Reshaping a minibinder against a bacterial DinB family protein

The starting design is a 68-residue minibinder with three helices, set against a mostly helical face of a bacterial DinB family protein. Its third helix runs along that face, its second lies alongside, and its opening loop reaches toward a group of target histidines.

Target: MTINGYIKIKALANFWIFEVKPPLTQALELVPDDKLDWSPKPEMIKLGHIFYHIAECSAWWIGTLIDKETPPPDVPSNGLTKRMLSEMMEKHWQTLERFFSRCPEILENTYEYTDQGKIHKYDGQWIMFHIFEHDIHHRSQINQYLRILGITPPQI

Starting binder: MEDDYFFDDDYYDQFLSPESLEKYQKIRKKLQEFFEILEENDDKSEEDVEEQLKKYSKIRDAFLSLLF

Modelled complex:
């Protein structure tokens, strides 16, 4: 890893901590309990499930694929609560922090996933950028859901 | 990840007007170019990278605001 590569990793990690985590944390606090199962249309992901989906992404890519942990569980049959989602999001941030503590070496490693006989190969750098884009995308989706509900979303 | 349907480009085709979808696809291209530039071994400063990340973040939010 060159010095410029390390600067880019540092900039990305700092952006996650200071520009992504606070708005997502605040957004969850703003969601009314009775809107966790709400979506603008029936075929769209439910608002509470978007938060679950963010946490599921890091749990699967880093926890399961890289660290060989058990895959994240499905949404419980009795639904999601804000307390459960807050705990899942806290684990998400901790997972990212541990990932960055293993940089740069983890970024160059290759990980394989076999699905229906097809082999997929990913390196740690691709996984890092994928989760980053995933977080930003779903943060923006959550903010739009809040706007539709008439709730002012966190500033970004 | 096999079941990341809600992040897939095809997911948004059903909820955006053709005009809005065209704008969204241009952002997807810029995002791909942005990460390709970040992967290059160049002399960008930490502040330059941070500024690009902030721009990307705000542009993504603005275009998802077109969803309904």
């Amino acid at each position: 890893m060159t010095i410029n590569g390390y600067i880019k990793i540092k900039a990305l990690a700092n952006f996650w901590i200071f520009e992504v985590k606070p708005p997502l944390t605040q957004a969850l606090e703003l969601v009314p309990d009775d809107k966790l199962d709400w979506s603008p249309k029936p075929e769209m992901i439910k608002l509470g499930h978007i938060f679950y989906h963010i946490a599921e992404c890091s749990a699967w890519w880093i926890g399961t694929l890289i660290d060989k942990e058990t895959p994240p569980p499905d949404v419980p049959s009795n639904g999601l609560t804000k307390r459960m989602l807050s705990e899942m999001m806290e684990k998400h941030w901790q997972t990212l922090e541990r990932f960055f503590s293993r940089c740069p070496e983890i970024l160059e490693n290759t990980y394989e996933y076999t699905d229906q006989g097809k082999i997929h190969k990913y390196d740690g750098q691709w996984i890092m950028f994928h989760i980053f884009e995933h977080d930003i995308h779903h943060r923006s989706q959550i903010n739009q859901y809040l706007r539709i509900l008439g709730i002012t979303p966190p500033q970004i | 990840m096999e079941d990341d349907y809600f992040f897939d480009d095809d997911y948004y085709d059903q909820f955006l007007s053709p005009e809005s979808l065209e704008k969204y696809q241009k952002i997807r291209k810029k995002l791909q170019e942005f990460f390709e530039i970040l992967e290059e071994n160049d002399d960008k400063s930490e502040e330059d990278v941070e500024e690009q990340l902030k721009k990307y973040s705000k542009i993504r939010d603005a275009f998802l605001s077109l969803l309904f």

All structures and binding effects here are computed predictions, and experiments might show something different. Each design changes the template, meaning the best binder so far.

What happens to binding with isoleucine in place of Asp3 and threonine in place of Asp61? It is predicted to fall sharply. Asp3 has no steady partner, but Asp61 forms a salt bridge with target Arg147 and a hydrogen bond with target Asn143. Threonine is uncharged, so the salt bridge is a plausible casualty, although the variant cannot be placed reliably on the target.

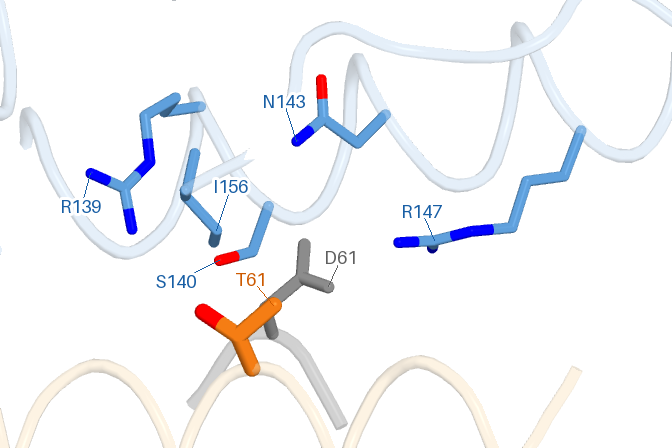
Threonine in place of Asp61, overlaid on the template's pose near target Asn143 and Arg147, with the old side chain gray, the new one orange and target residues blue. Throughout, dashed lines are the polar contacts of just the one model drawn; the description keeps to bonds found in a majority of the models.

Does the design with threonine in place of both Arg60 and Leu64 show enhanced affinity? No, predicted affinity is greatly diminished, and no dependable pose emerges. Arg60 pairs with target Glu133 and hydrogen-bonds to His137, while Leu64 rests against target His137, Ser140 and Gln141. Two short threonines probably cannot cover that stretch.

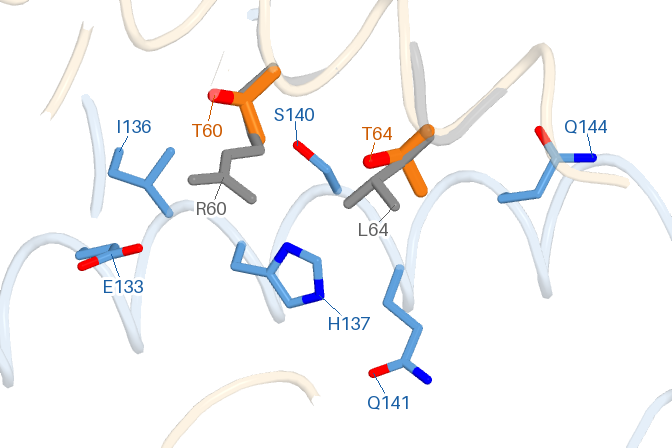
Threonines in place of Arg60 and Leu64, near target Glu133, His137 and Gln141.

Would the binder do better or worse with phenylalanine in place of Leu53 and threonine in place of Asp61? Much worse, by prediction, with its placement left uncertain. Leu53 nestles among target Leu12, Phe15 and Phe132, where a ring may be too bulky. But Asp61's charge is gone again, so the blame cannot be divided.

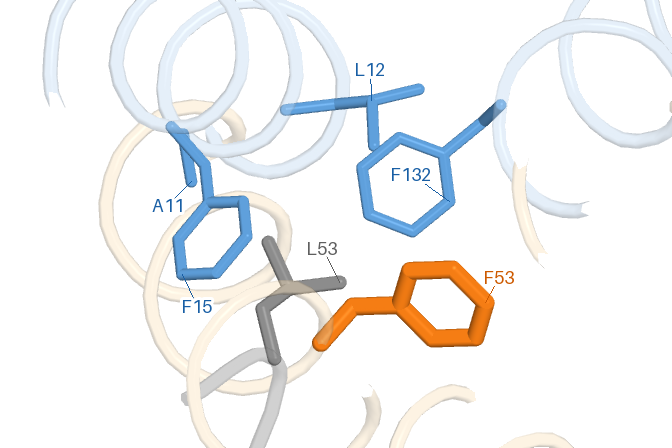
Phenylalanine in place of Leu53, overlaid on the template's pose among target Leu12, Phe15 and Phe132.

How does binding respond to isoleucine in place of Met1 and valine in place of Leu53? It is expected to drop steeply, and the complex is poorly defined. Met1 lies against target His53 and Trp60. Both replacements branch close to the backbone and may reach less far, and valine also suits a helix less well than leucine.

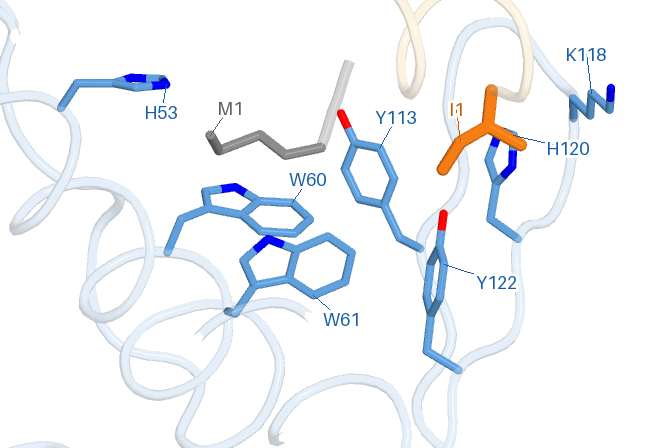
Isoleucine in place of Met1, overlaid on the template's pose near target His53 and Trp60.

Is affinity enhanced by glutamine in place of Tyr12 and leucine in place of Lys44? No, modelled affinity is far lower, with no clear binding arrangement. Lys44 only grazes the target, whereas Tyr12 both leans on and hydrogen-bonds to target His137. Glutamine can make hydrogen bonds too, so the missing ring may be what matters.

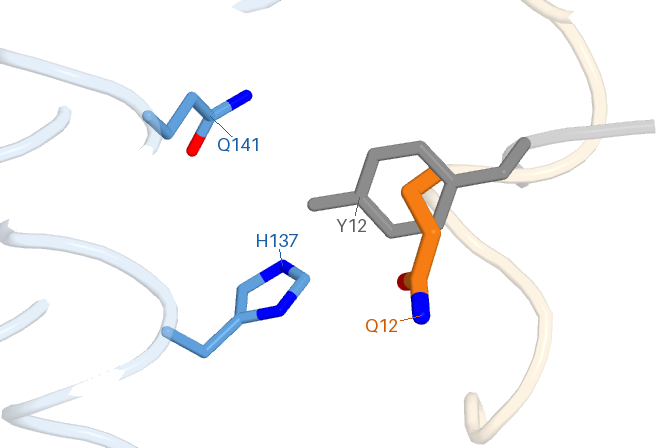
Glutamine in place of Tyr12, overlaid on the template's pose beside target His137 and Gln141.

Would binding be better or worse with tyrosine in place of Phe6 and glutamate in place of Asp48? Better, the prediction says. Tyr6 keeps the old contact with target Ile45 and adds His53, plausibly because a ring with a polar tip suits this mixed surface. Position 48 has no lasting contact either way, though glutamate generally favors helices. Both changes enter the template.

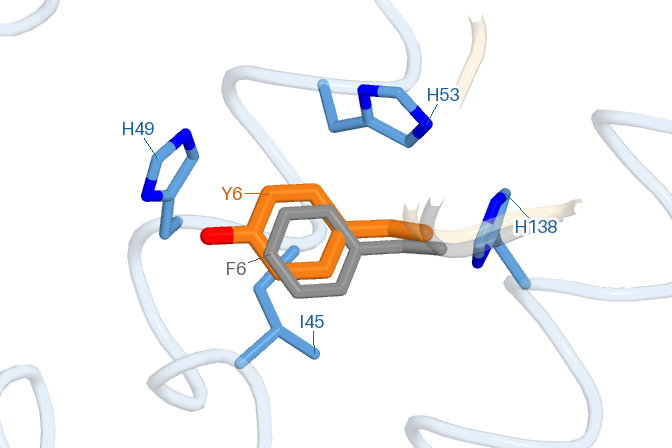
Tyrosine in place of Phe6, beside target Ile45 and His53.

What happens with glutamate in place of Gln32 and leucine in place of Lys44? Predicted binding stays about level. Position 32 remains out of steady contact. Leu44 gains a backbone hydrogen bond to target Asn4, but small gains and losses elsewhere may cancel out. The template is unchanged.

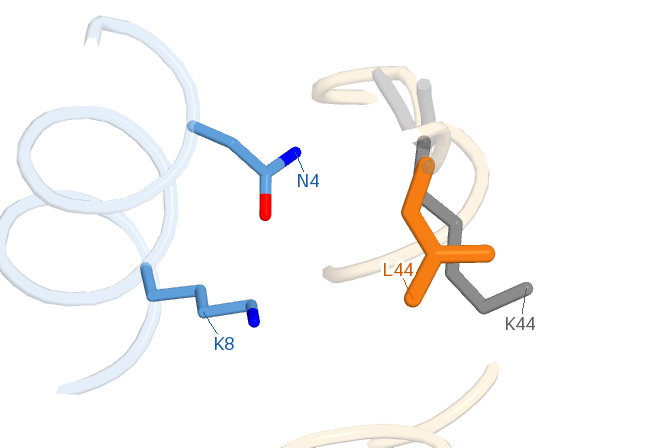
Leucine in place of Lys44, near target Asn4 and Lys8.

Does affinity improve with isoleucine in place of Glu46 and serine in place of Leu67? No, it is predicted to be much weaker. In the template, Glu46 touches target Ile7 and Ala11, and Leu67 has no consistent partner. The variant has no trustworthy pose, and these modest contacts do not explain so large a loss.

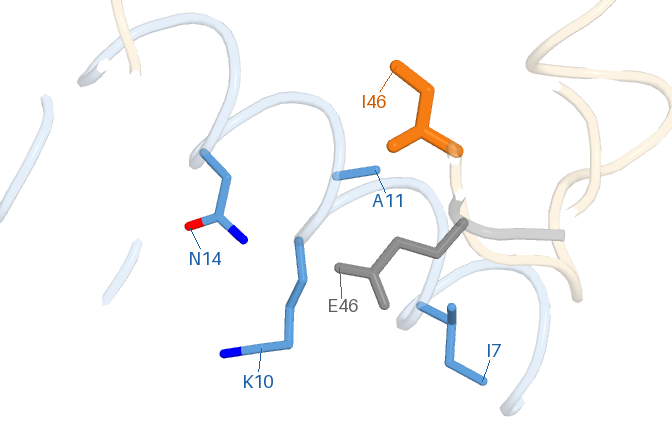
Isoleucine in place of Glu46, overlaid on the template's pose near target Ile7, Lys10 and Ala11.

Would the binder hold better or worse with asparagine in place of Phe7 and glutamine in place of Val49? Far worse, as modelled, and it finds no convincing position. Phe7 sits against target His130, Glu133, His134 and His137, and Val49 meets target Ala11. Polar amides probably replace those nonpolar surfaces poorly.

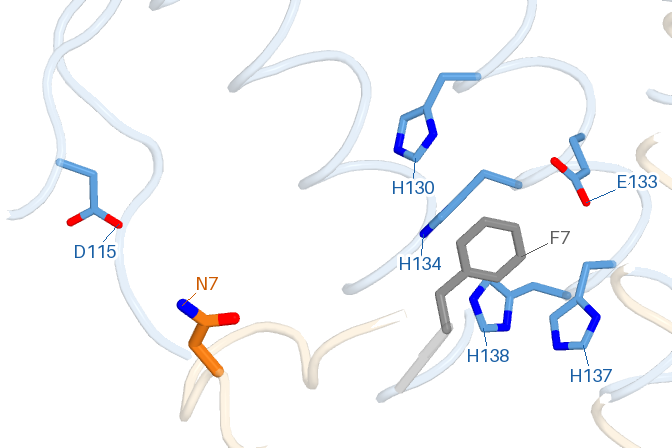
Asparagine in place of Phe7, overlaid on the template's pose among target His130, His134 and His137.

What becomes of binding with asparagine in place of Arg28 and histidine in place of Phe68? It is predicted to decline heavily. Arg28's salt bridge to target Glu133 disappears with the shorter, neutral asparagine. Phe68 rests on target Met44, whereas the more polar histidine only brushes Ile148. Either loss could contribute.

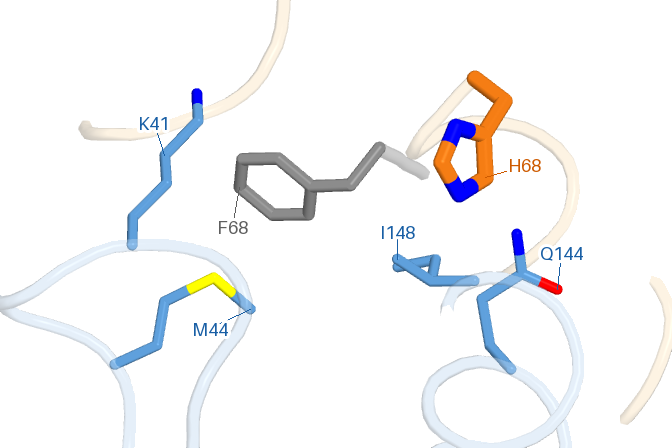
Histidine in place of Phe68, near target Met44 and Ile148.

Is affinity higher with phenylalanine in place of Tyr24 and alanine in place of Ser65? No, computed affinity is much diminished, and the pose becomes unreliable. Tyr24 touches target His137, and Ser65 has a backbone hydrogen bond with target Gln144. Each change removes only a hydroxyl, and these contacts leave the size of the drop unexplained.

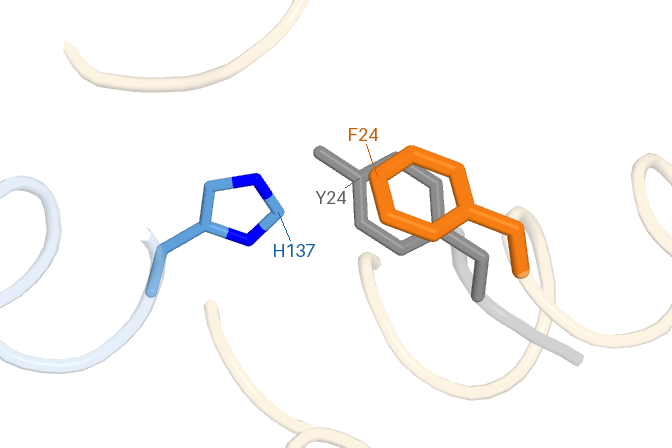
Phenylalanine in place of Tyr24, overlaid on the template's pose beside target His137.

Would the binder bind better or worse with leucine in place of Glu2 and methionine in place of Phe34? It is expected to bind better. Glu2 lies against target Trp60 and Tyr113, while Leu2 settles among target Tyr113, His120 and Tyr122. Those rings plausibly prefer a hydrocarbon to a charge. Position 34 makes no steady contact before or after, though an indirect effect is possible. The template takes both changes.

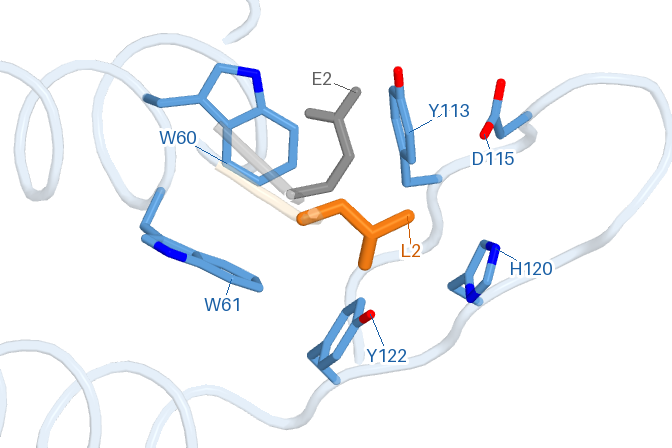
Leucine in place of Glu2, near target Tyr113, His120 and Tyr122.

What happens with glutamine in place of Tyr11 and glycine in place of Ser57? Predicted binding plunges, leaving no well-defined complex. Tyr11 hydrogen-bonds to the backbone of target Ile45, and Ser57 touches target Phe15 and hydrogen-bonds to Arg139. Glutamine may fall short of the backbone, while glycine removes a side chain and may loosen the helix.

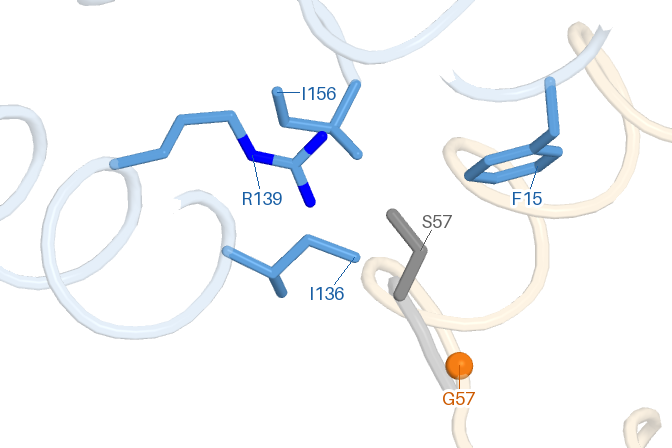
Glycine in place of Ser57, overlaid on the template's pose near target Phe15 and Arg139.

Does the design with glutamate in place of Gln32 and methionine in place of Glu39 show enhanced affinity? Yes, the predicted affinity rises. Glu39 touches only target Phe129. Met39 adds target Trp126, plus backbone hydrogen bonds to Lys8 and Gln125. A flexible nonpolar chain suits those aromatic neighbors, and Glu32 again has no steady partner, but methionine is not tested alone. Both changes carry forward.

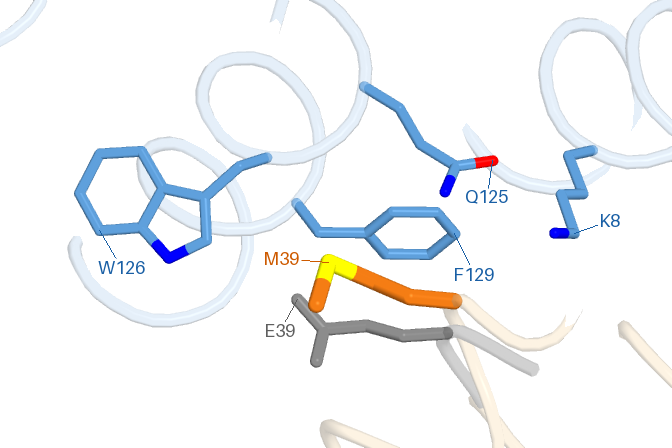
Methionine in place of Glu39, beside target Lys8, Gln125, Trp126 and Phe129.

Would binding be better or worse with leucine in place of Met39 and methionine in place of Glu50? Worse, according to the prediction. Leu39 keeps methionine's partners, and Met50 lies against target Ala11 and Phe15, where glutamate hardly reached Ala11. The contacts grow, so they do not explain the decline, and the template stands.

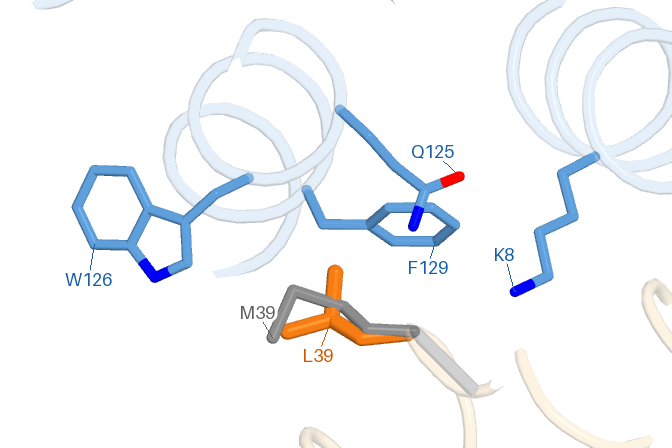
Leucine in place of Met39, beside target Gln125, Trp126 and Phe129.

How does binding fare with phenylalanine in place of Leu53 and threonine in place of Leu64? It is predicted to fall a long way. Phe53 keeps leucine's neighbors and adds target Phe129, while Thr64 loses touch with target His137. Crowding at the first site, a gap at the second, or both could be responsible.

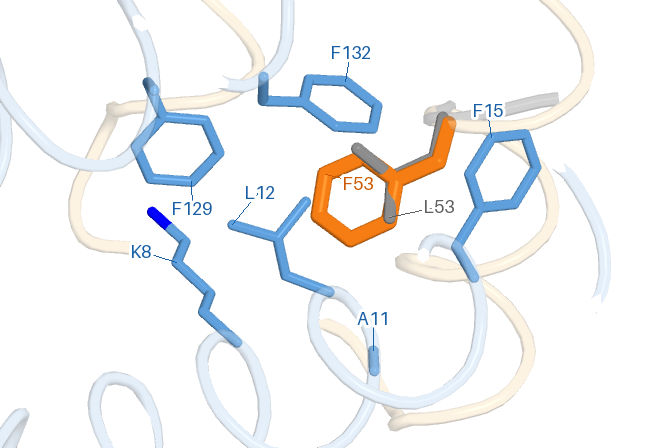
Phenylalanine in place of Leu53, among target Leu12, Phe15, Phe129 and Phe132.

The best design overall carries Leu2, Tyr6, Glu32, Met34, Met39 and Glu48. It is predicted to bind far better than the start, with a confidently modelled interface.

Its sequence: MLDDYYFDDDYYDQFLSPESLEKYQKIRKKLEEMFEILMENDDKSEEEVEEQLKKYSKIRDAFLSLLF

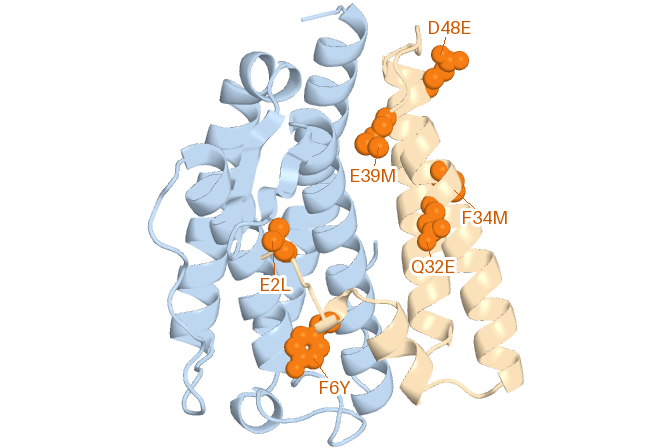
The whole final complex, with the target pale blue, the binder pale orange and side chains that differ from the start as orange spheres.

So what does this target want? Since changes come in pairs, lessons about single positions are inferences. The predictions favor aromatic rings at binder positions 6, 7 and 12 against the target's histidines, and nonpolar chains such as Leu2 and Met39 against its aromatic patches. Along the binder's third helix, they favor leucines at 53 and 64, a small hydrogen-bonding Ser57, and Arg60 and Asp61 opposite target Glu133 and Arg147. Binder Tyr11 and Phe68 cover the target loop around Met44.

The predictions disfavor designs that remove those charge pairs, trade contacting rings for smaller polar groups, or resize the two helix leucines. Nor do they reward extra contacts as such, since a side chain can touch more of the target in a design that fares worse.